Student: The target is a spore coat protein from Bacillaceae, with this sequence: MNKELFSVFVGKGVRIGRGGHESKEGLLLGAFGTHIALFTETDGVIYFPYSHVKSLTSFAKGKLSYDEMFNTIELLPNENFVDLLNSQCRQWVKINRGGHDKIEGILLDANHEYVEISLNDELVYIATYHIKSVSFGEKFEVYERSNTTSQTLRRRK

The starting minibinder is: MSAADANYARAIRPYRSRRSLRRLARRVRKKAREARRNSGDRDERIRARLYARFLRYLRRQLRRLPQ

In silico complex, binder last:
Amino acid sequence: MNKELFSVFVGKGVRIGRGGHESKEGLLLGAFGTHIALFTETDGVIYFPYSHVKSLTSFAKGKLSYDEMFNTIELLPNENFVDLLNSQCRQWVKINRGGHDKIEGILLDANHEYVEISLNDELVYIATYHIKSVSFGEKFEVYERSNTTSQTLRRRK
Amino acid sequence: MSAADANYARAIRPYRSRRSLRRLARRVRKKAREARRNSGDRDERIRARLYARFLRYLRRQLRRLPQ
């Protein structure tokens, strides 16, 4: 799986995988050097490293349908997956999608070997090669994202 | 609240008035209807679900704004 293949399907509805927790349907918004960005109903933008994408299913026939409405969904611009993770230190992260592999919390550090996540009173170290998908969201920090006029960011409930 | 809501919250930052959000909601509803009309295509069903989710988010925001 690589950028050249996935670039053909940017703007299309696709399925990643064919079952299990990492199988997701969504709108393919981007193809980067090491990963894709898939926009999904429940998890928002999910980033999948190519090495963990087992299959791509395209449903649309005959025509790529580019949807300008979803162009406003901001993607992280990083071409490299470790750089993507590093750009999101101090943010809430969800690693993997379900079962015992799912971890979420505050990302403290990321490198080629592991990521460090704070969850409750625990520090969790996850081998970077084991990350099948990642998404970022929930518990956003209000002040670092916007000027003084944007106060719609929410605190933890 | 879902992680998709965080993406929508960021996307709607330029829409600062009730009027502009209402216009956006009308455009999103139109797109959702178009996608549903073409629902024989799985791609269009995916789009319809995404638009419906976005529309629900927008309607919630409009209810929170003063008249």
């Amino acid at each position: 799986m690589n950028k050249e293949l996935f670039s053909v399907f940017v703007g299309k509805g696709v399925r990643i995988g064919r079952g299990g927790h990492e199988s997701k349907e969504g709108l393919l918004l981007g193809a980067f050097g090491t990963h894709i960005a898939l926009f999904t109903e429940t998890d928002g933008v999910i980033y999948f490293p190519y090495s963990h994408v087992k299959s791509l299913t395209s449903f649309a026939k005959g025509k790529l349908s580019y949807d300008e409405m979803f162009n406003t969904i901001e993607l992280l611009p990083n071409e490299n997956f470790v750089d993507l993770l590093n750009s999101q230190c101090r943010q809430w992260v969800k690693i993997n999608r379900g079962g015992h592999d799912k971890i979420e919390g505050i990302l403290l550090d990321a490198n080629h070997e592991y990521v460090e996540i704070s969850l409750n009173d625990e520090l969790v170290y996850i081998a970077t090669y084991h990350i099948k998908s990642v998404s970022f969201g929930e518990k956003f920090e209000v002040y670092e994202r916007s000027n003084t006029t944007s106060q719609t960011l929410r605190r933890r409930k | 609240m879902s992680a998709a809501d965080a993406n929508y919250a960021r996307a709607i930052r330029p829409y600062r008035s009730r009027r502009s959000l209402r216009r956006l909601a009308r455009r999103v509803r139109k797109k959702a209807r178009e996608a549903r009309r073409n629902s024989g295509d799985r791609d269009e069903r995916i789009r319809a679900r995404l638009y419906a989710r976005f529309l629900r988010y927008l309607r919630r925001q409009l209810r929170r704004l003063p008249q």

Tutor: Every structure and every effect on binding here comes from computation rather than experiment.

Student: What happens with K31H and D43Q in the binder?

Tutor: The mutant scores about level with the starting sequence, which remains the parent. In helix 2, K31 only grazes the target's M69, whereas H31 hydrogen-bonds to its D67. In helix 3, Q43 keeps the aspartate's bond to the target's G13 backbone and also touches its F59. However, the binder's R47 loses a backbone bond to the target's G11, so the changes may cancel.

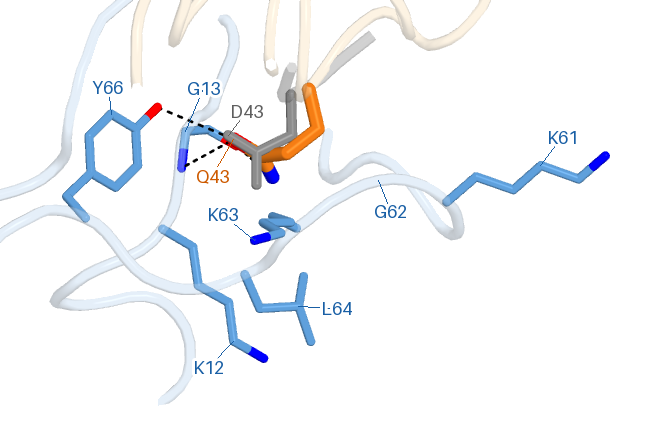
D43Q near the target's K12, G13 and K61, with the old side chain gray, the new one orange and target residues blue. Each close-up shows one of several predicted models, with close polar atoms joined by dashes; only those that persist from model to model count as bonds in the text.

Student: How about A3E with R16K?

Tutor: That mutant is predicted to bind more weakly. In helix 1, A3 rests against the target's D43; E3 stays there and adds a salt bridge to its K94. Loop position 16 has no steady contact either way. The binder's N7 loses its bond to the target's V45 backbone, which may outweigh the new charge pair.

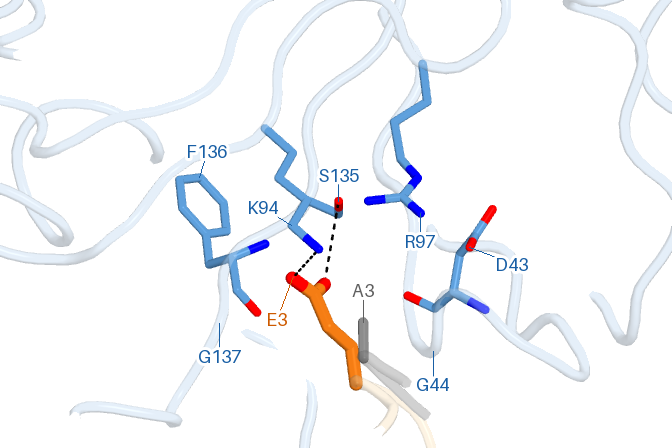
A3E beside the target's D43, K94 and G137.

Student: And R47N with R56H, both in helix 3?

Tutor: A large predicted loss. R47 hydrogen-bonds to the target's G11 and S65 backbone and forms a salt bridge with its D67, while the shorter, neutral N47 only brushes L64 and S65. H56 gives up the arginine's salt bridge to the target's E41. Both substitutions remove positive charge facing acidic residues, so either could be responsible.

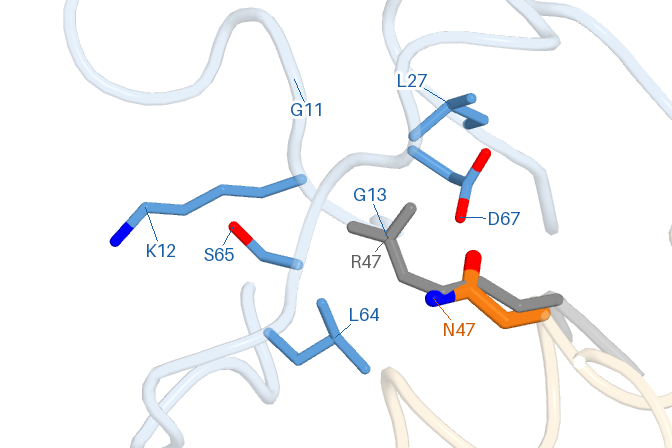
R47N with the target's G11, L64, S65 and D67.

Student: What do A3H and R42V do?

Tutor: Together they score below the parent sequence. H3 reaches well beyond the alanine, touching the target's W92 and K94 and hydrogen-bonding to S135, F136 and G137. In helix 3, V42 still touches the target's F59, but lacks the arginine's salt bridge with E25 and its close approach to the like-charged R15. The contacts don't clearly explain the drop.

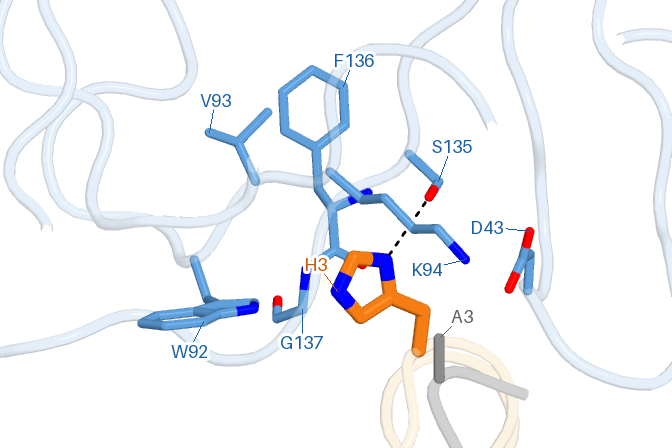
A3H among the target's W92, K94, S135, F136 and G137.

Student: Next is R42I with L50G.

Tutor: It is predicted to bind much more weakly, and no reliable placement emerges, so the new contacts are unknown. In the parent sequence, L50 in helix 3 nestles against the target's F39, T40, E41 and F70. Glycine removes that hydrophobic side chain and tends to destabilize helices. This is a plausible cause, though I42 may contribute.

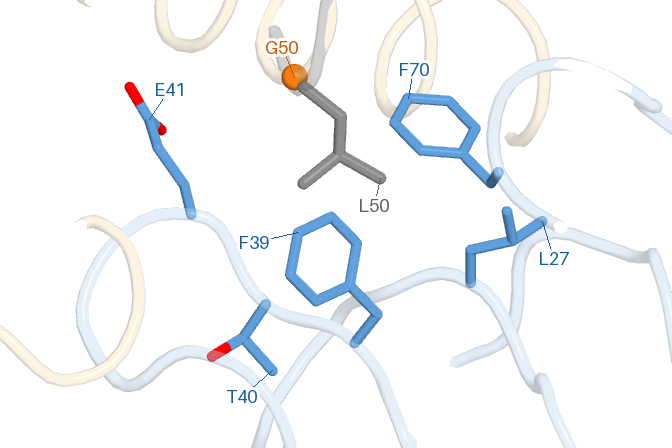
L50G, laid onto the earlier design's pose, with the target's F39, T40, E41 and F70.

Student: What about D43L and R53I?

Tutor: Another large predicted loss, again without a trustworthy pose. The binder's D43 normally bonds to the target's G13 backbone, and its R53, also in helix 3, lies against the target's E41. Leucine's side chain cannot hydrogen-bond as aspartate and glutamine do, and isoleucine offers an acid no charge partner. These sites may need polar residues.

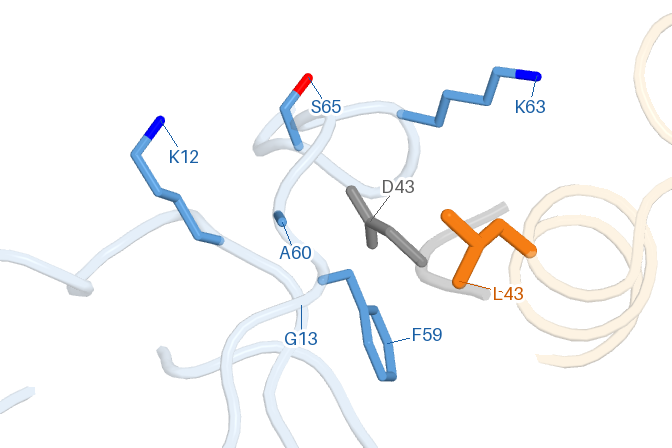
D43L near the target's K12, G13 and F59.

Student: How does A4N with Y51F fare?

Tutor: It scores far below the parent sequence. A4 in helix 1 only skims the target's T40 to G44 stretch, while N4 hydrogen-bonds to its backbone. In helix 3, F51 keeps the tyrosine's contacts with the target's D67, M69 and F70 but has no hydroxyl to bond to D67. That may be costly, although the binder's N7, Y8 and A11 lose contacts too.

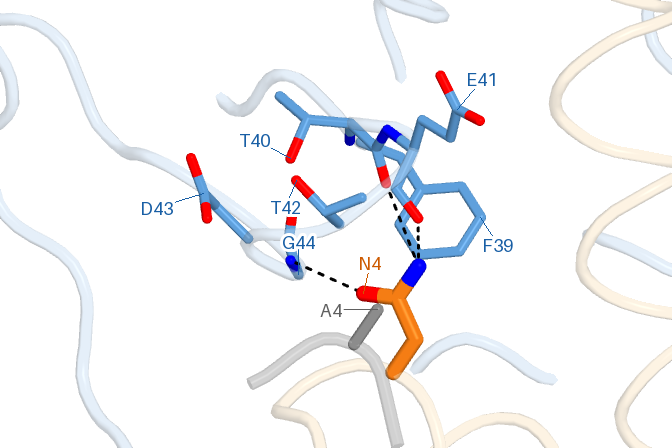
A4N alongside the target's F39 through G44.

Student: And if Y51F is paired with R47H?

Tutor: The predicted loss is large here too. H47 keeps the bond to the target's S65 backbone but loses G11 and the D67 salt bridge, and F51 again cannot bond to D67. The binder's K31 pairs with that aspartate instead, apparently without compensating. Y51F appears in both mutants, which makes it suspect without isolating it.

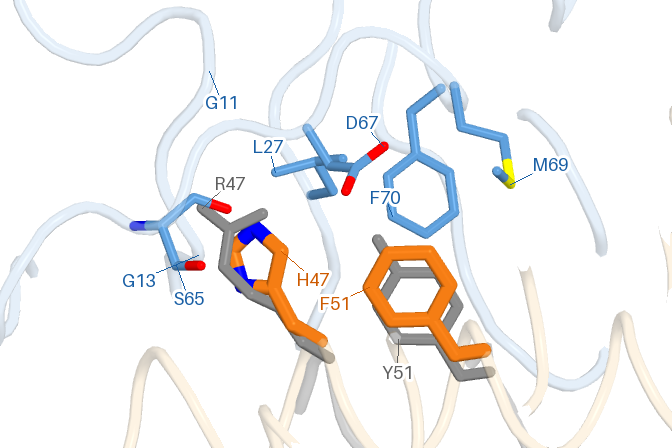
R47H and Y51F with the target's G11, S65, D67, M69 and F70.

Student: What comes of A3Y and A4F?

Tutor: Predicted binding is essentially unchanged, so the parent sequence stays. Y3 extends past the alanine to hydrogen-bond with the target's W92 and E104, and F4 settles against its F39, E41 and G44. Meanwhile the binder's N7 loses touch with the target's F39 and I73. The bulky rings seem to trade one set of contacts for another.

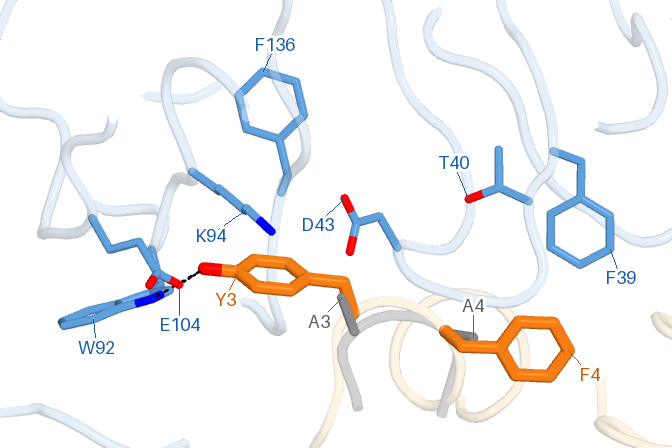
A3Y and A4F near the target's F39, D43, W92 and E104.

Student: What about R10Q with R42G?

Tutor: This mutant is predicted to bind more tightly and becomes the parent sequence. In helix 1, R10's salt bridge with the target's E74 gives way to hydrogen bonds from Q10 to the backbone of T72 and E74. G42 drops the arginine's attraction to the target's E25 and its repulsion from R15, though the binder's R45 now approaches R15. The binder's D41 also gains a bond to the target's K61 backbone. Backbone bonding may suit this edge better than exposed charge pairs, but neither substitution can be credited alone.

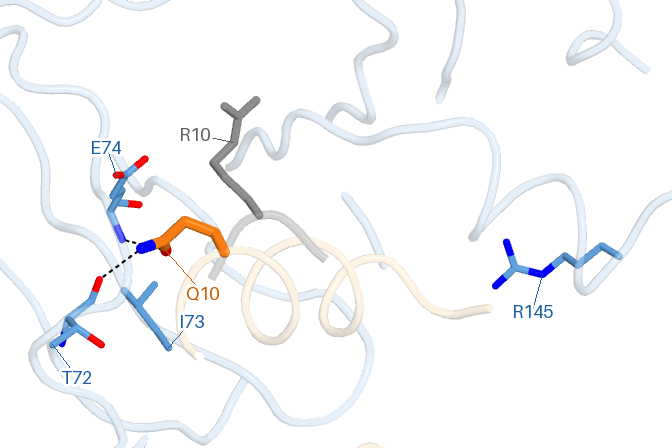
R10Q beside the target's T72, I73 and E74.

Student: On that background, what do A11Y and F54N do?

Tutor: They score far below it, and the complex cannot be modelled with confidence. In the parent sequence, A11 in helix 1 lightly touches the target's T72 and I73, and F54 in helix 3 leans on its M69. Tyrosine might crowd the first site, or asparagine might remove hydrophobic support at the second.

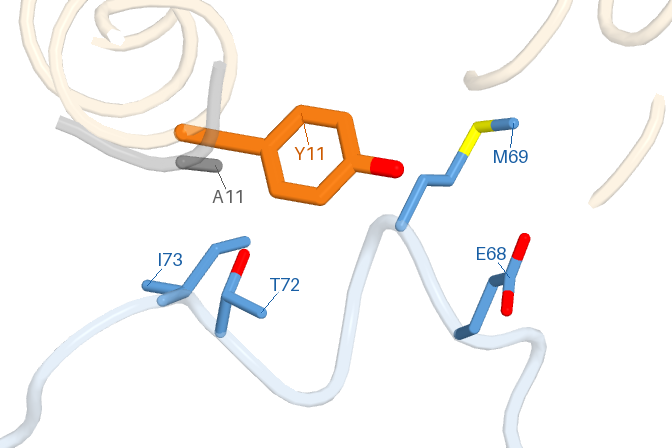
A11Y near the target's M69, T72 and I73.

Student: And Y8M with R47T?

Tutor: Predicted binding is much weaker. Y8 in helix 1 sits against the target's F39, which methionine hardly reaches. R47 bonds to the target's G11 and S65, whereas T47 makes no lasting contact, presumably being too short. The binder's L50 also slips off the target's T40 and F70.

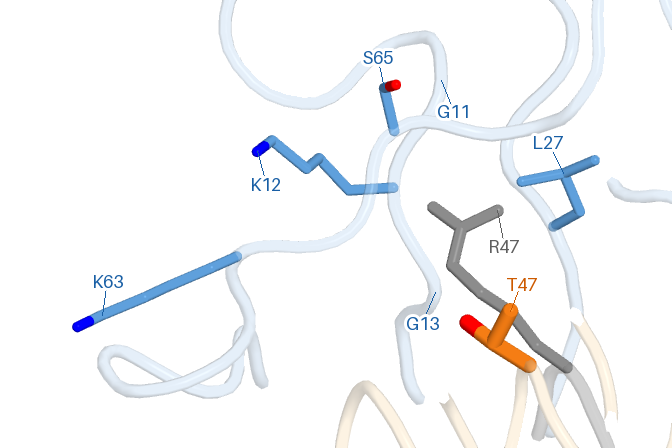
R47T with the target's G11, K63 and S65.

Student: How do Q10E and R56Y compare with the parent sequence?

Tutor: They give a predicted loss. E10 forfeits the glutamine's backbone bonds and puts a negative charge beside the target's E74. Y56 loses the salt bridge to the target's E41 and finds no replacement. Both changes look poorly matched to acidic neighbors.

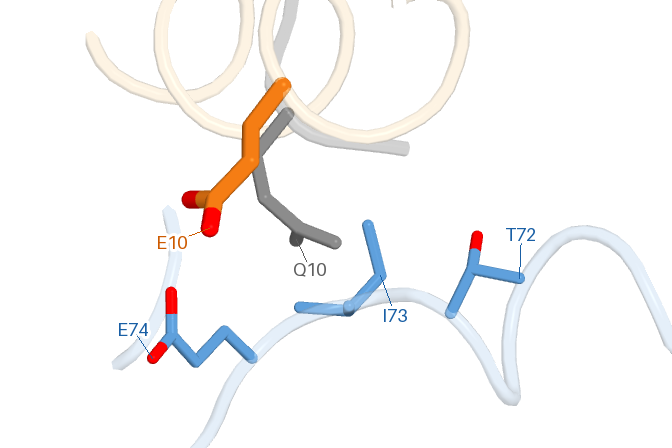
Q10E facing the target's T72, I73 and E74.

Student: What about Q10A and Y51N?

Tutor: That pair scores far below the parent sequence. A10 loses the glutamine's hold on the target's T72 and E74. N51 still hydrogen-bonds to the target's D67 but no longer lies against its F70. Taken with Y51F, this suggests the position needs both ring and polar group, though the change at position 10 clouds the comparison.

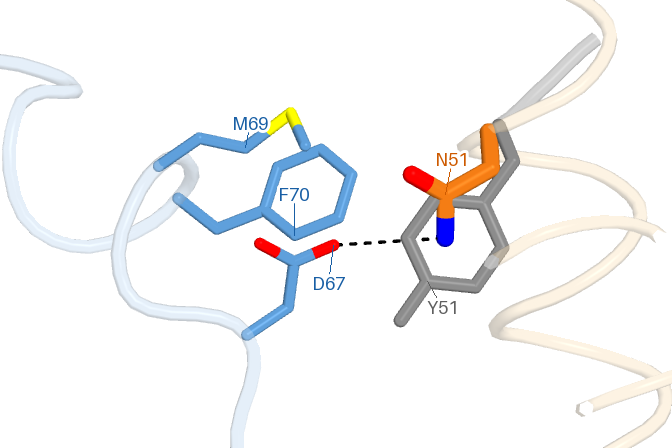
Y51N beside the target's D67, M69 and F70.

Student: What happens with A4T and A11M?

Tutor: A predicted gain, and this mutant becomes the parent sequence. Both alanines make only glancing contact. T4 touches the target's F39 and hydrogen-bonds to the backbone along T40 to G44, while M11 reaches its M69, F70 and I73. A small polar residue plausibly suits the loop, and a flexible hydrophobic one the greasy patch. Since N4 also bonds to that backbone in a mutant that scores far lower, such bonds alone guarantee nothing.

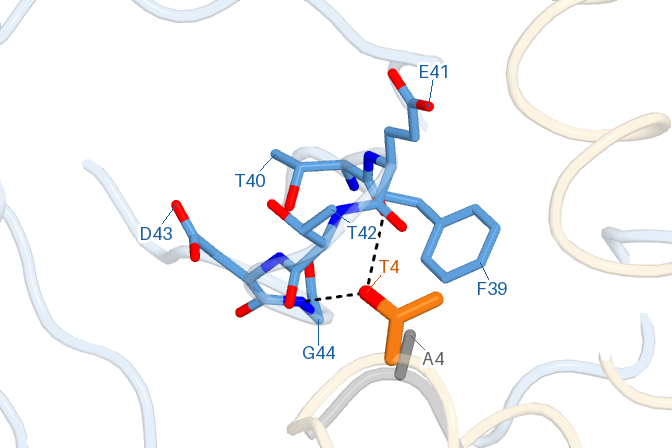
A4T alongside the target's F39 through G44.

Student: And G42R with R47K?

Tutor: The mutant is predicted to bind much more weakly. R42 regains the salt bridge to the target's E25 along with the repulsion from R15. K47 pairs with the target's D67 but loses the arginine's bond to the G11 backbone. The pose shifts, and the binder's T4 loses contact with the target's F39 and T40. Positive charge alone may not suffice at position 47, although R42 could share the blame.

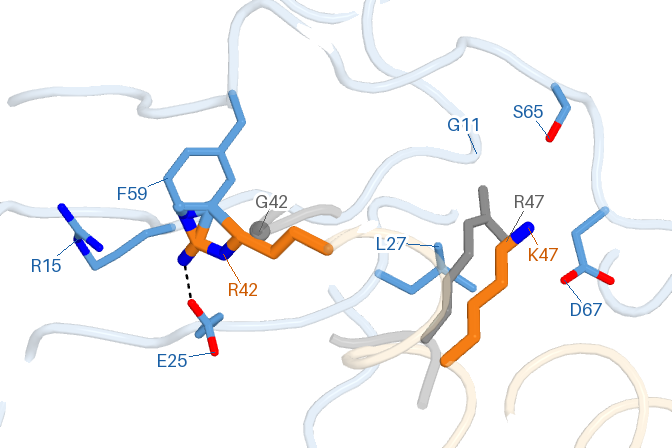
R47K and G42R with the target's G11, R15, E25 and D67.

Student: Which design is best overall?

Tutor: The one carrying A4T, R10Q, A11M and R42G. It scores far above the starting sequence, with a confidently predicted interface: MSATDANYAQMIRPYRSRRSLRRLARRVRKKAREARRNSGDGDERIRARLYARFLRYLRRQLRRLPQ

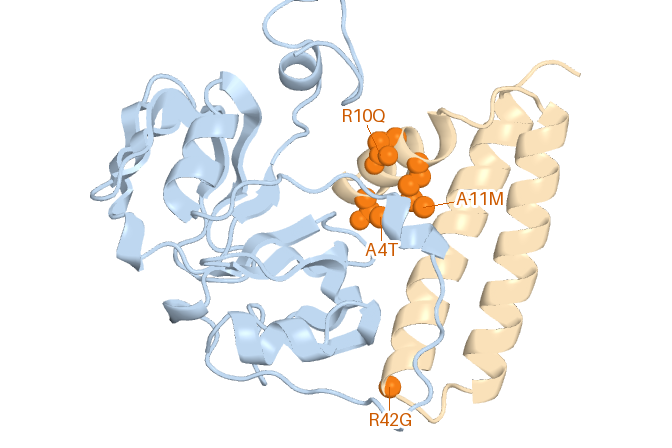
The final complex, with the target pale blue, the binder pale orange and side chains that differ from the start as orange spheres.

Student: So what does this target want from a binder?

Tutor: The substitutions come in pairs, so single positions are judged by inference. The predictions favor hydrophobic cover over the target's F39, M69, F70 and I73, supplied by the binder's Y8, M11, L50, Y51 and F54, with its I46 against the target's G13, V14 and F59.

Around that core they favor side chains that bond to the target's backbone: threonine at binder position 4, glutamine at 10, aspartate or glutamine at 43, and arginine at 47. Tyrosine at 51 adds a bond to the target's D67. The favored design has glycine at 42 and keeps R49, R53 and R56 near the target's acidic E25 and E41.

The predictions argue against replacing the binder's R47 or Y51, stripping hydrophobic bulk from positions 50 and 54, making 43 and 53 nonpolar, or placing an acid opposite the target's E74. Larger residues at position 3 add contacts, but none of those mutants shows a predicted gain.